# Nanobody variants against a Chloroflexota nuclease-domain protein

The target is the Phage-Barnase-EndoU-ColicinE5/D-RelE like nuclease 2 domain-containing protein from Chloroflexota.

Target sequence: MVLNEGDGPRRFVDERGNEVRLSDERLRHILRRHPEMAFQAHRFAETLAEPDAIAPSRSRPAVRLYYRLYPDLRGRNRYVCIVVKQERGYSFILTAYLDRRIKEE

Starting nanobody, numbered sequentially along the chain: EVQLVESGGGLVQPGGSLTLSCAASGSTFSNYLNAWYRQAPGKKRELVAGIFQDISLNYADSVKGRFTISRDNAKNSVYLQMNSLRAEDTAVYYCAVARLFNPEAEHWGQGTLVTVSS

Structure prediction before any mutation:
């Protein structure tokens, strides 16, 4: 669910009802690194709200990886993965990409 | 509220060039994804290239190195420069815009025909 459709940062709700934000700077980072995500951005809300799995990051405290499978995607990378850092009051998206499998990081 | 008008299509010989233009009217939002699609006879519509703000996206493999998407914010216009055209590029080319996070509110132009033939 997208809470803000204006020109400002996007706001989402995760599976527990917590607010997750995406800044313009992070969105541009995602699209530069993972340009295919431009056509998958509409899946961010569903992936955060109804993930198939949430994995911890081994290397970064307070970071969680949200995964959802989209079987109709072309190619091998059919999971949307959204990397979220938890903060006090809200969380924010660090990056997102398509992946072949659910990974524990 | 957003209206799109494509122009620049026509008949061109193989190896030639064309520039397609897509002029938008109405409100422009920084969260809009602009894209060119094409549909050849008997085939499904396919993505050719996209652009978000100043970031070029997702060129189809068949057009990489030959086509360039660009945007002129002052003119509220998006362009597709097509070089080294081939018969396989023959299609109706469509300009589209959608909000990045809500593609159901997408807007499409009427299309411009590009024919590449001797």
């Amino acid at each position: 669910m997208v809470l803000n459709e204006g020109d400002g940062p996007r706001r989402f709700v995760d599976e527990r009802g917590n607010e997750v934000r995406l800044s313009d700077e992070r969105l541009r980072h995602i699209l530069r690194r993972h340009p295919e995500m431009a056509f998958q951005a509409h899946r961010f809300a569903e992936t955060l709200a109804e993930p198939d799995a949430i994995a911890p990051s081994r290397s970064r405290p307070a970071v969680r990886l949200y995964y959802r499978l989209y079987p109709d995607l072309r190619g091998r990378n059919r999971y949307v993965c959204i990397v979220v850092k938890q903060e006090r009051g809200y969380s924010f998206i660090l990056t997102a990409y398509l992946d072949r499998r659910i990974k524990e990081e | 509220e957003v209206q799109l008008v494509e122009s620049g299509g026509g008949l061109v010989q193989p190896g030639g060039s064309l520039t397609l233009s897509c002029a938008a009217s109405g409100s422009t939002f920084s969260n809009y994804l602009n894209a060119w699609y094409r549909q050849a006879p008997g085939k499904k519509r396919e993505l050719v290239a996209g652009i978000f703000q100043d970031i070029s996206l997702n060129y189809a493999d068949s057009v990489k190195g030959r086509f360039t998407i660009s945007r002129d914010n002052a003119k509220n216009s998006v362009y597709l420069q097509m070089n080294s055209l081939r018969a396989e590029d023959t299609a109706v080319y469509y300009c589209a815009v959608a909000r990045l996070f809500n593609p159901e509110a997408e807007h499409w132009g009427q299309g411009t025909l590009v024919t590449v033939s001797s």

Every structure and outcome here is a model's prediction, not an experimental result.

## 1. L57Y

Does the binder mutation L57Y give stronger predicted binding than the starting design, the first incumbent?

No, predicted binding weakens greatly. In CDR2, L57 rests against target P35 and A38. Tyrosine keeps both and reaches target F39, so lost contacts do not explain the result. Its rigid ring may fit poorly against this helical surface.

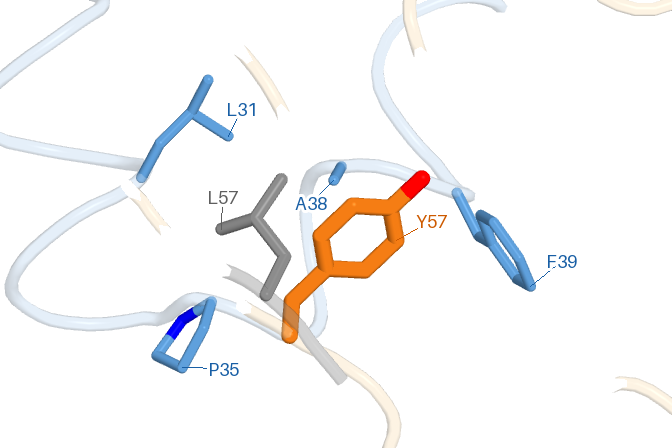
L57Y beside target L31, P35, A38 and F39, with the old side chain gray, the new one orange and target residues blue. In every panel, a dashed line is a polar contact in that particular model; the text counts only contacts that most of the models share.

## 2. D54N, R99K, N102L

Would these mutations strengthen the binder's modelled grip?

No, the modelled grip weakens. D54N removes CDR2's salt bridge to target R28. In CDR3, R99K gives up a marginal contact with target E5, while L102 sets a hydrocarbon against that acidic residue. Binder I55 also loses target L31, and binder L57 loses target A38. The missing charge pair is a plausible cause, but is not isolated.

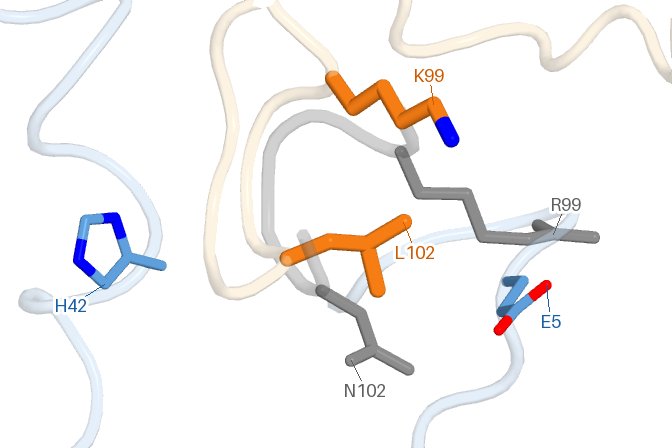
R99K and N102L with target E5 and H42.

## 3. F101I

Does F101I help or hurt predicted binding?

It hurts badly. In CDR3, F101 nestles among target R10, F12, L22, L27, A41 and F44, a mostly hydrophobic pocket formed by strands and helices. With isoleucine, the binder cannot be placed reliably. Hydrophobicity alone seems insufficient: the pocket probably needs a broad ring.

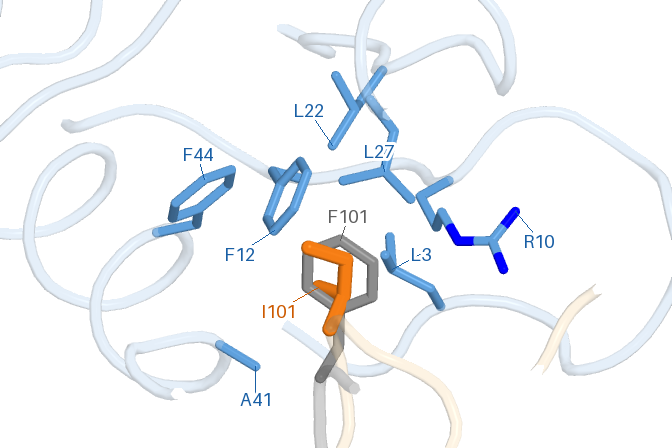
F101I with target R10, F12, L22, L27, A41 and F44.

## 4. N31K, L33I, F101Q

Can this variant out-bind the incumbent?

No, it is predicted to fall short. In CDR1, N31K trades a hydrogen bond to the target's G6 backbone and contact with its R10 for a graze of its D7. L33I preserves contact with target F39. Binder Q101 only brushes target R10 and H42. Vacating the hydrophobic pocket probably matters, although the mutations' effects cannot be separated here.

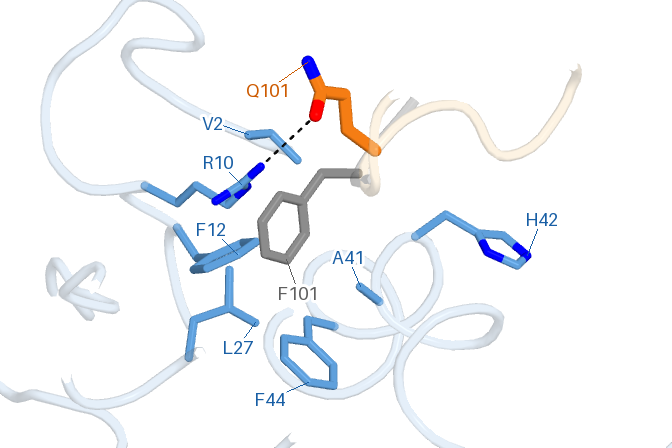
F101Q with target R10, F12, L27, A41, H42 and F44.

## 5. L57M

If L57M goes into the binder, is the modelled complex more or less stable?

About equally stable, so the incumbent stays. Methionine only skims target P35 and leaves target A38, and binder N58 loses target F39. New contacts may compensate: binder A35 meets target F39, while binder S56 touches target L31 and hydrogen-bonds to the target's P35 backbone.

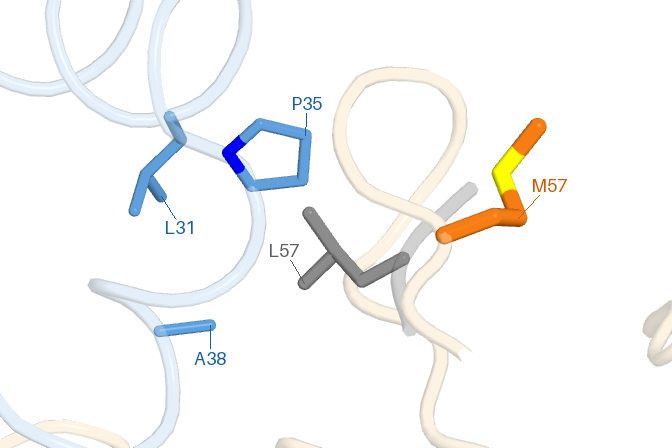
L57M with target L31, P35 and A38.

## 6. F101H

Does F101H bring about stronger binding than the incumbent's?

No, computed binding weakens sharply, and no dependable bound arrangement emerges. Histidine is aromatic, but smaller and more polar than phenylalanine, which suggests that the pocket around target F12, L27 and F44 needs ample nonpolar surface as well as flatness.

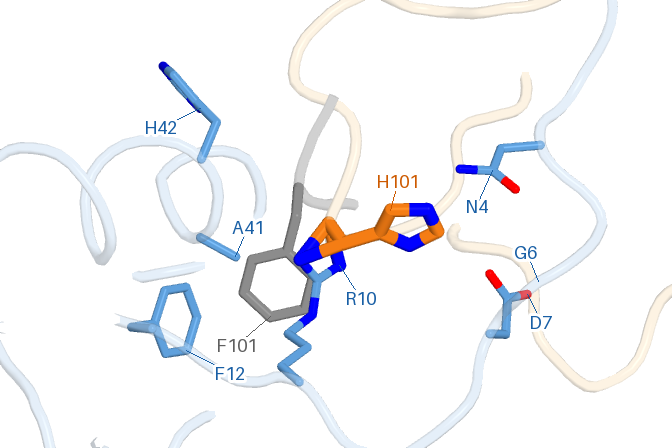
F101H with target D7, R10, F12, A41 and H42.

## 7. D54G, L57F, N58H

Would these CDR2 mutations tighten the binder's hold?

No, the predicted hold is far weaker. Glycine forfeits the salt bridge to target R28. Binder F57 meets target L31 and A38, giving up P35, and binder position 58 moves from target F39 to P35. Binder Y37 and A98 gain target F39, but binder L47 loses it, and binder I55 leaves target L31 and R32. Lost charge and rearranged packing may both contribute.

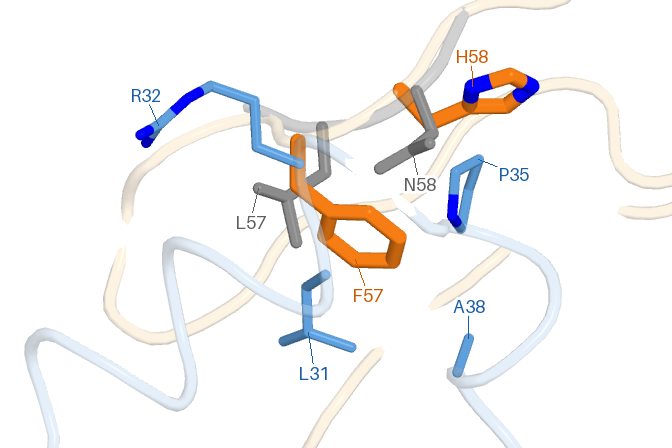
L57F and N58H with target L31, R32, P35 and A38, the old binder laid onto the new pose.

## 8. D54S, L100V, F101I

Does this combination help or hurt expected affinity?

It hurts greatly, leaving the binder's placement uncertain. Serine lacks the charge that pairs with target R28, and valine shortens a side chain that lies against target L27, A38 and A41. F101I is very damaging alone, so it could account for the result without the other two.

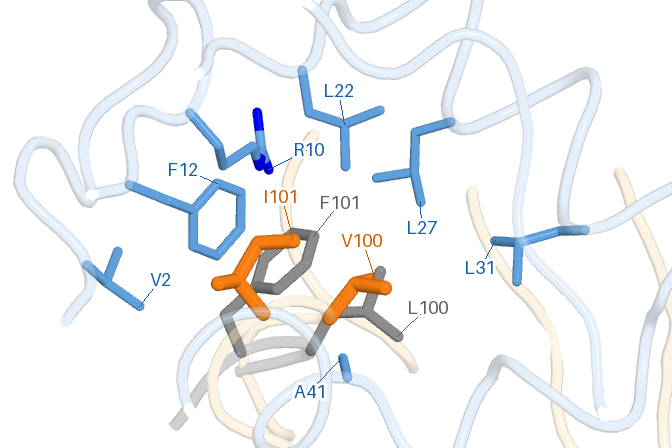
F101I and L100V with target R10, F12, L22, L27, L31 and A41.

## 9. A98I

Can the A98I variant out-bind the incumbent?

Yes, it is predicted to, and it becomes the incumbent. In CDR3, A98 has no lasting contact with the target, whereas isoleucine just reaches target F39. So light a touch hardly explains the gain; the larger, branched side chain might also steady the loop.

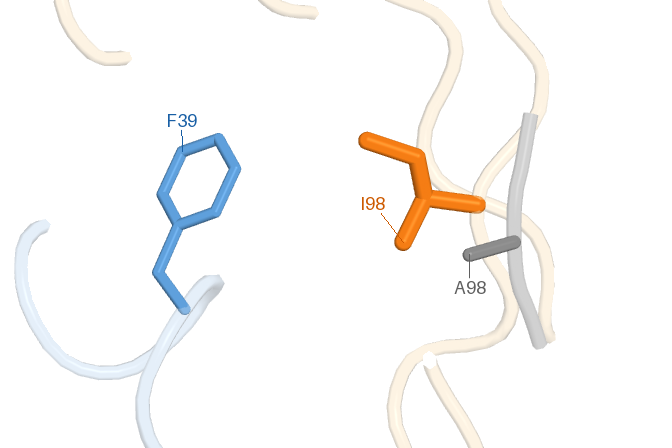
A98I with target F39.

## 10. L33I

With L33I added, is the computed complex more or less stable?

More stable, and L33I is carried forward with A98I. This CDR1 position keeps target F39 and adds A38. Binder L100 gains target L31 and A41, binder N58 moves from target F39 to P35, and binder F101 loses target R10. Branching nearer the backbone may seat the binder better on the helix. Any such benefit in variant 4 may be masked by the accompanying mutations.

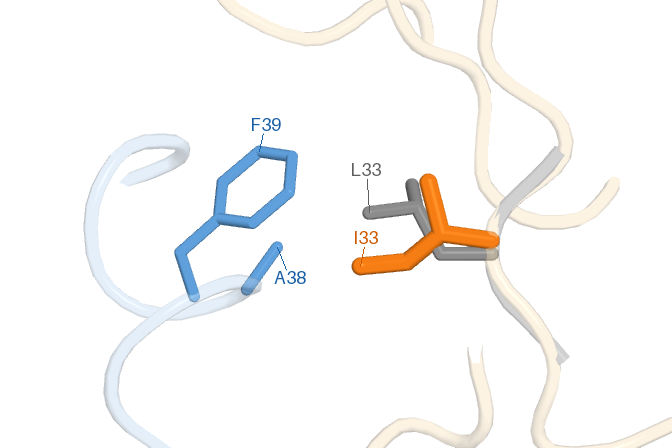
L33I with target A38 and F39.

## 11. N58H

Does N58H produce stronger binding than the incumbent's?

No, predicted binding is much weaker. Binder N58 touches target P35; histidine instead meets target E36 and F39, and the binder shifts. Elsewhere in CDR2, Q53 loses its hydrogen bond to target R28, F52 loses target L27, and L57 loses target P35. The ring's new contacts appear to come at the expense of the loop's overall fit.

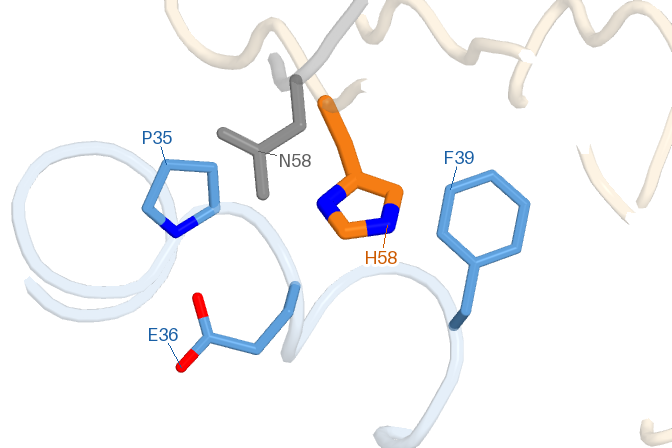
N58H with target P35, E36 and F39.

## 12. F52Y, N58G, A105S

Would these mutations strengthen the grip on the target?

No, modelled binding stays roughly level, and the incumbent remains. Binder Y52 keeps target L31 but loses L27, glycine gives up target P35, and binder position 105 has no steady contact either way. Binder L100 also loses target L27, and binder F101 loses target G8. The contacts do not explain why these losses cost so little.

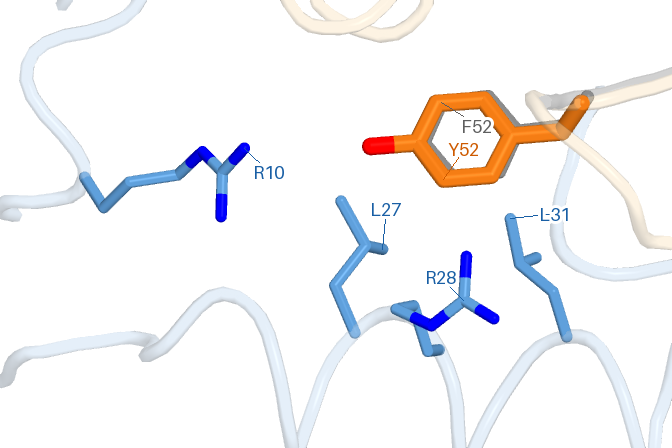
F52Y with target R10, L27, R28 and L31.

## 13. Y32N, N58V, N102Q

Do these mutations help or hurt computed binding?

They hurt. Y32N removes a CDR1 contact with target D7, and binder position 102 still only grazes target H42. Valine keeps target P35 and adds F39, but the binder moves. Although its A35 and S56 gain contacts, its D54 loses the salt bridge to target R28, its F52 leaves target L27, and its L57 leaves target P35. This resembles variant 11, pointing tentatively to position 58.

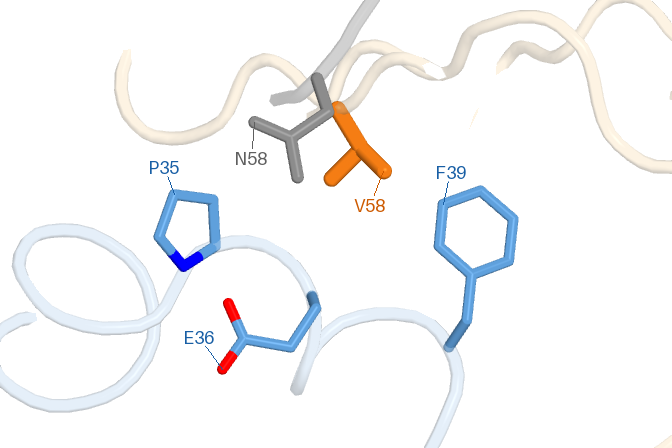
N58V with target P35, E36 and F39.

## 14. L100I, F101W, A105D

Can this CDR3 variant bind more tightly than the incumbent?

Yes, in the prediction it can, and all three mutations are kept. Like phenylalanine, W101 contacts target F12, L22, L27, A41 and F44, but it exchanges target G8 and P9 for R10. Binder I100 retains target A38 and A41 while losing target L27, L31 and a backbone hydrogen bond with target H42. Binder D105 makes no steady contact. The broad indole plausibly fills the pocket better, though no variant tests it alone.

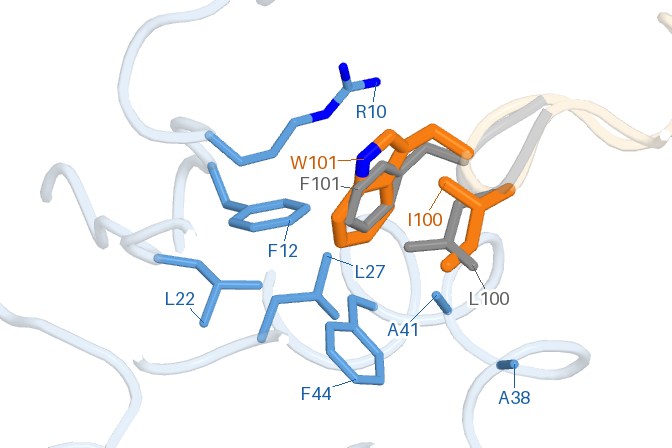
F101W and L100I with target R10, F12, L22, L27, A38, A41 and F44.

## 15. L57T, N58L, P103E

If these mutations go in, is the predicted complex more or less stable?

Much less stable. Threonine only brushes target P35, where leucine covers both P35 and A38. Binder L58 spreads from target P35 onto E36 and F39, while binder F52 loses target L27. Binder E103 keeps contact with target H42, to which binder I100 regains a backbone hydrogen bond. Thinner packing at 57, crowding at 58 and the loss of proline's rigidity are all possible causes.

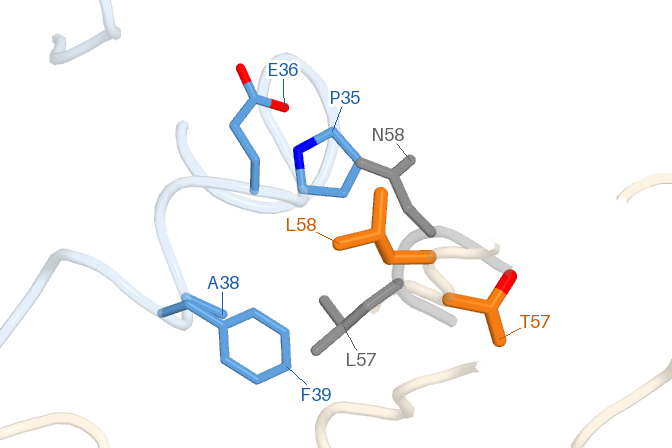
N58L and L57T with target P35, E36, A38 and F39.

## 16. I33V, W101I, P103Q

Do these mutations yield stronger binding than the incumbent's?

No, predicted binding falls steeply, and the binder shifts. Its V33 loses target A38, its I101 loses target L22, L27 and F44, and its I100 slides from target A38 and A41 to L27 and L31. New hydrogen bonds, from binder Q103 to target H42 and binder N31 to target R10, do not compensate. As in variant 3, an underfilled pocket is a likely cause.

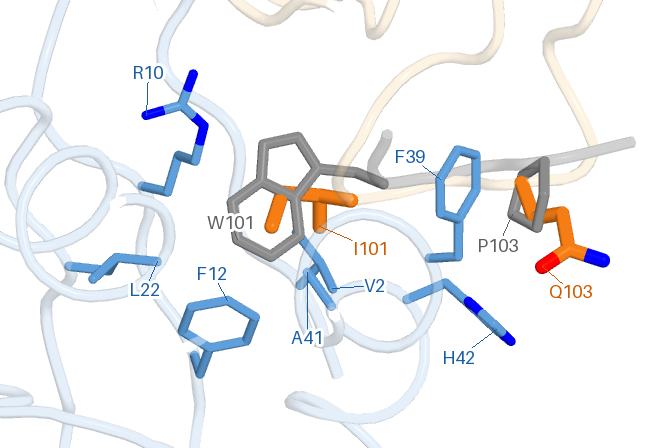
W101I and P103Q with target R10, F12, L22, F39, A41 and H42.

## What this target wants from a binder

The best design is variant 14, which carries L33I, A98I, L100I, F101W and A105D. It is predicted to bind far better than the start, with a confidently modelled interface.

Final sequence: EVQLVESGGGLVQPGGSLTLSCAASGSTFSNYINAWYRQAPGKKRELVAGIFQDISLNYADSVKGRFTISRDNAKNSVYLQMNSLRAEDTAVYYCAVIRIWNPEDEHWGQGTLVTVSS

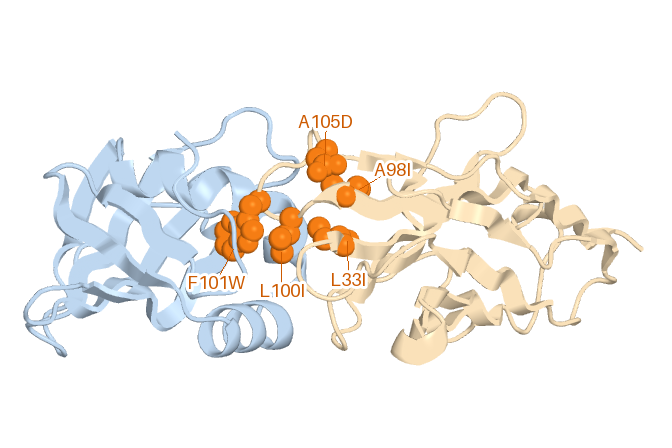
The final complex, with the target pale blue, the binder pale orange and side chains that differ from the start as orange spheres.

The predictions favor a large aromatic, tryptophan or phenylalanine, at binder position 101, in the pocket lined by target F12, L22, L27, A41 and F44. Around target A38 and F39 they favor branched aliphatic side chains: isoleucine helps individually at binder 33 and 98, while either leucine or isoleucine serves at 100. Binder L47 and P103 add contacts with target F39 and H42, respectively.

In CDR2, the favored arrangement has Q53 hydrogen-bonding to target R28 and acidic D54 pairing with target R28 and R32. Hydrophobic binder F52 and I55 cover target L31. Binder position 57 suits leucine or methionine, and 58 suits asparagine, with glycine tolerated in one combination.

The predictions argue against smaller or polar residues at binder 101, aromatic rings at 57, and replacements at 58 that reach toward target E36 or F39. Every variant lacking the charge at 54 also fares worse, though always alongside other mutations. An added contact is a poor guide when the rest of the loop loses its fit.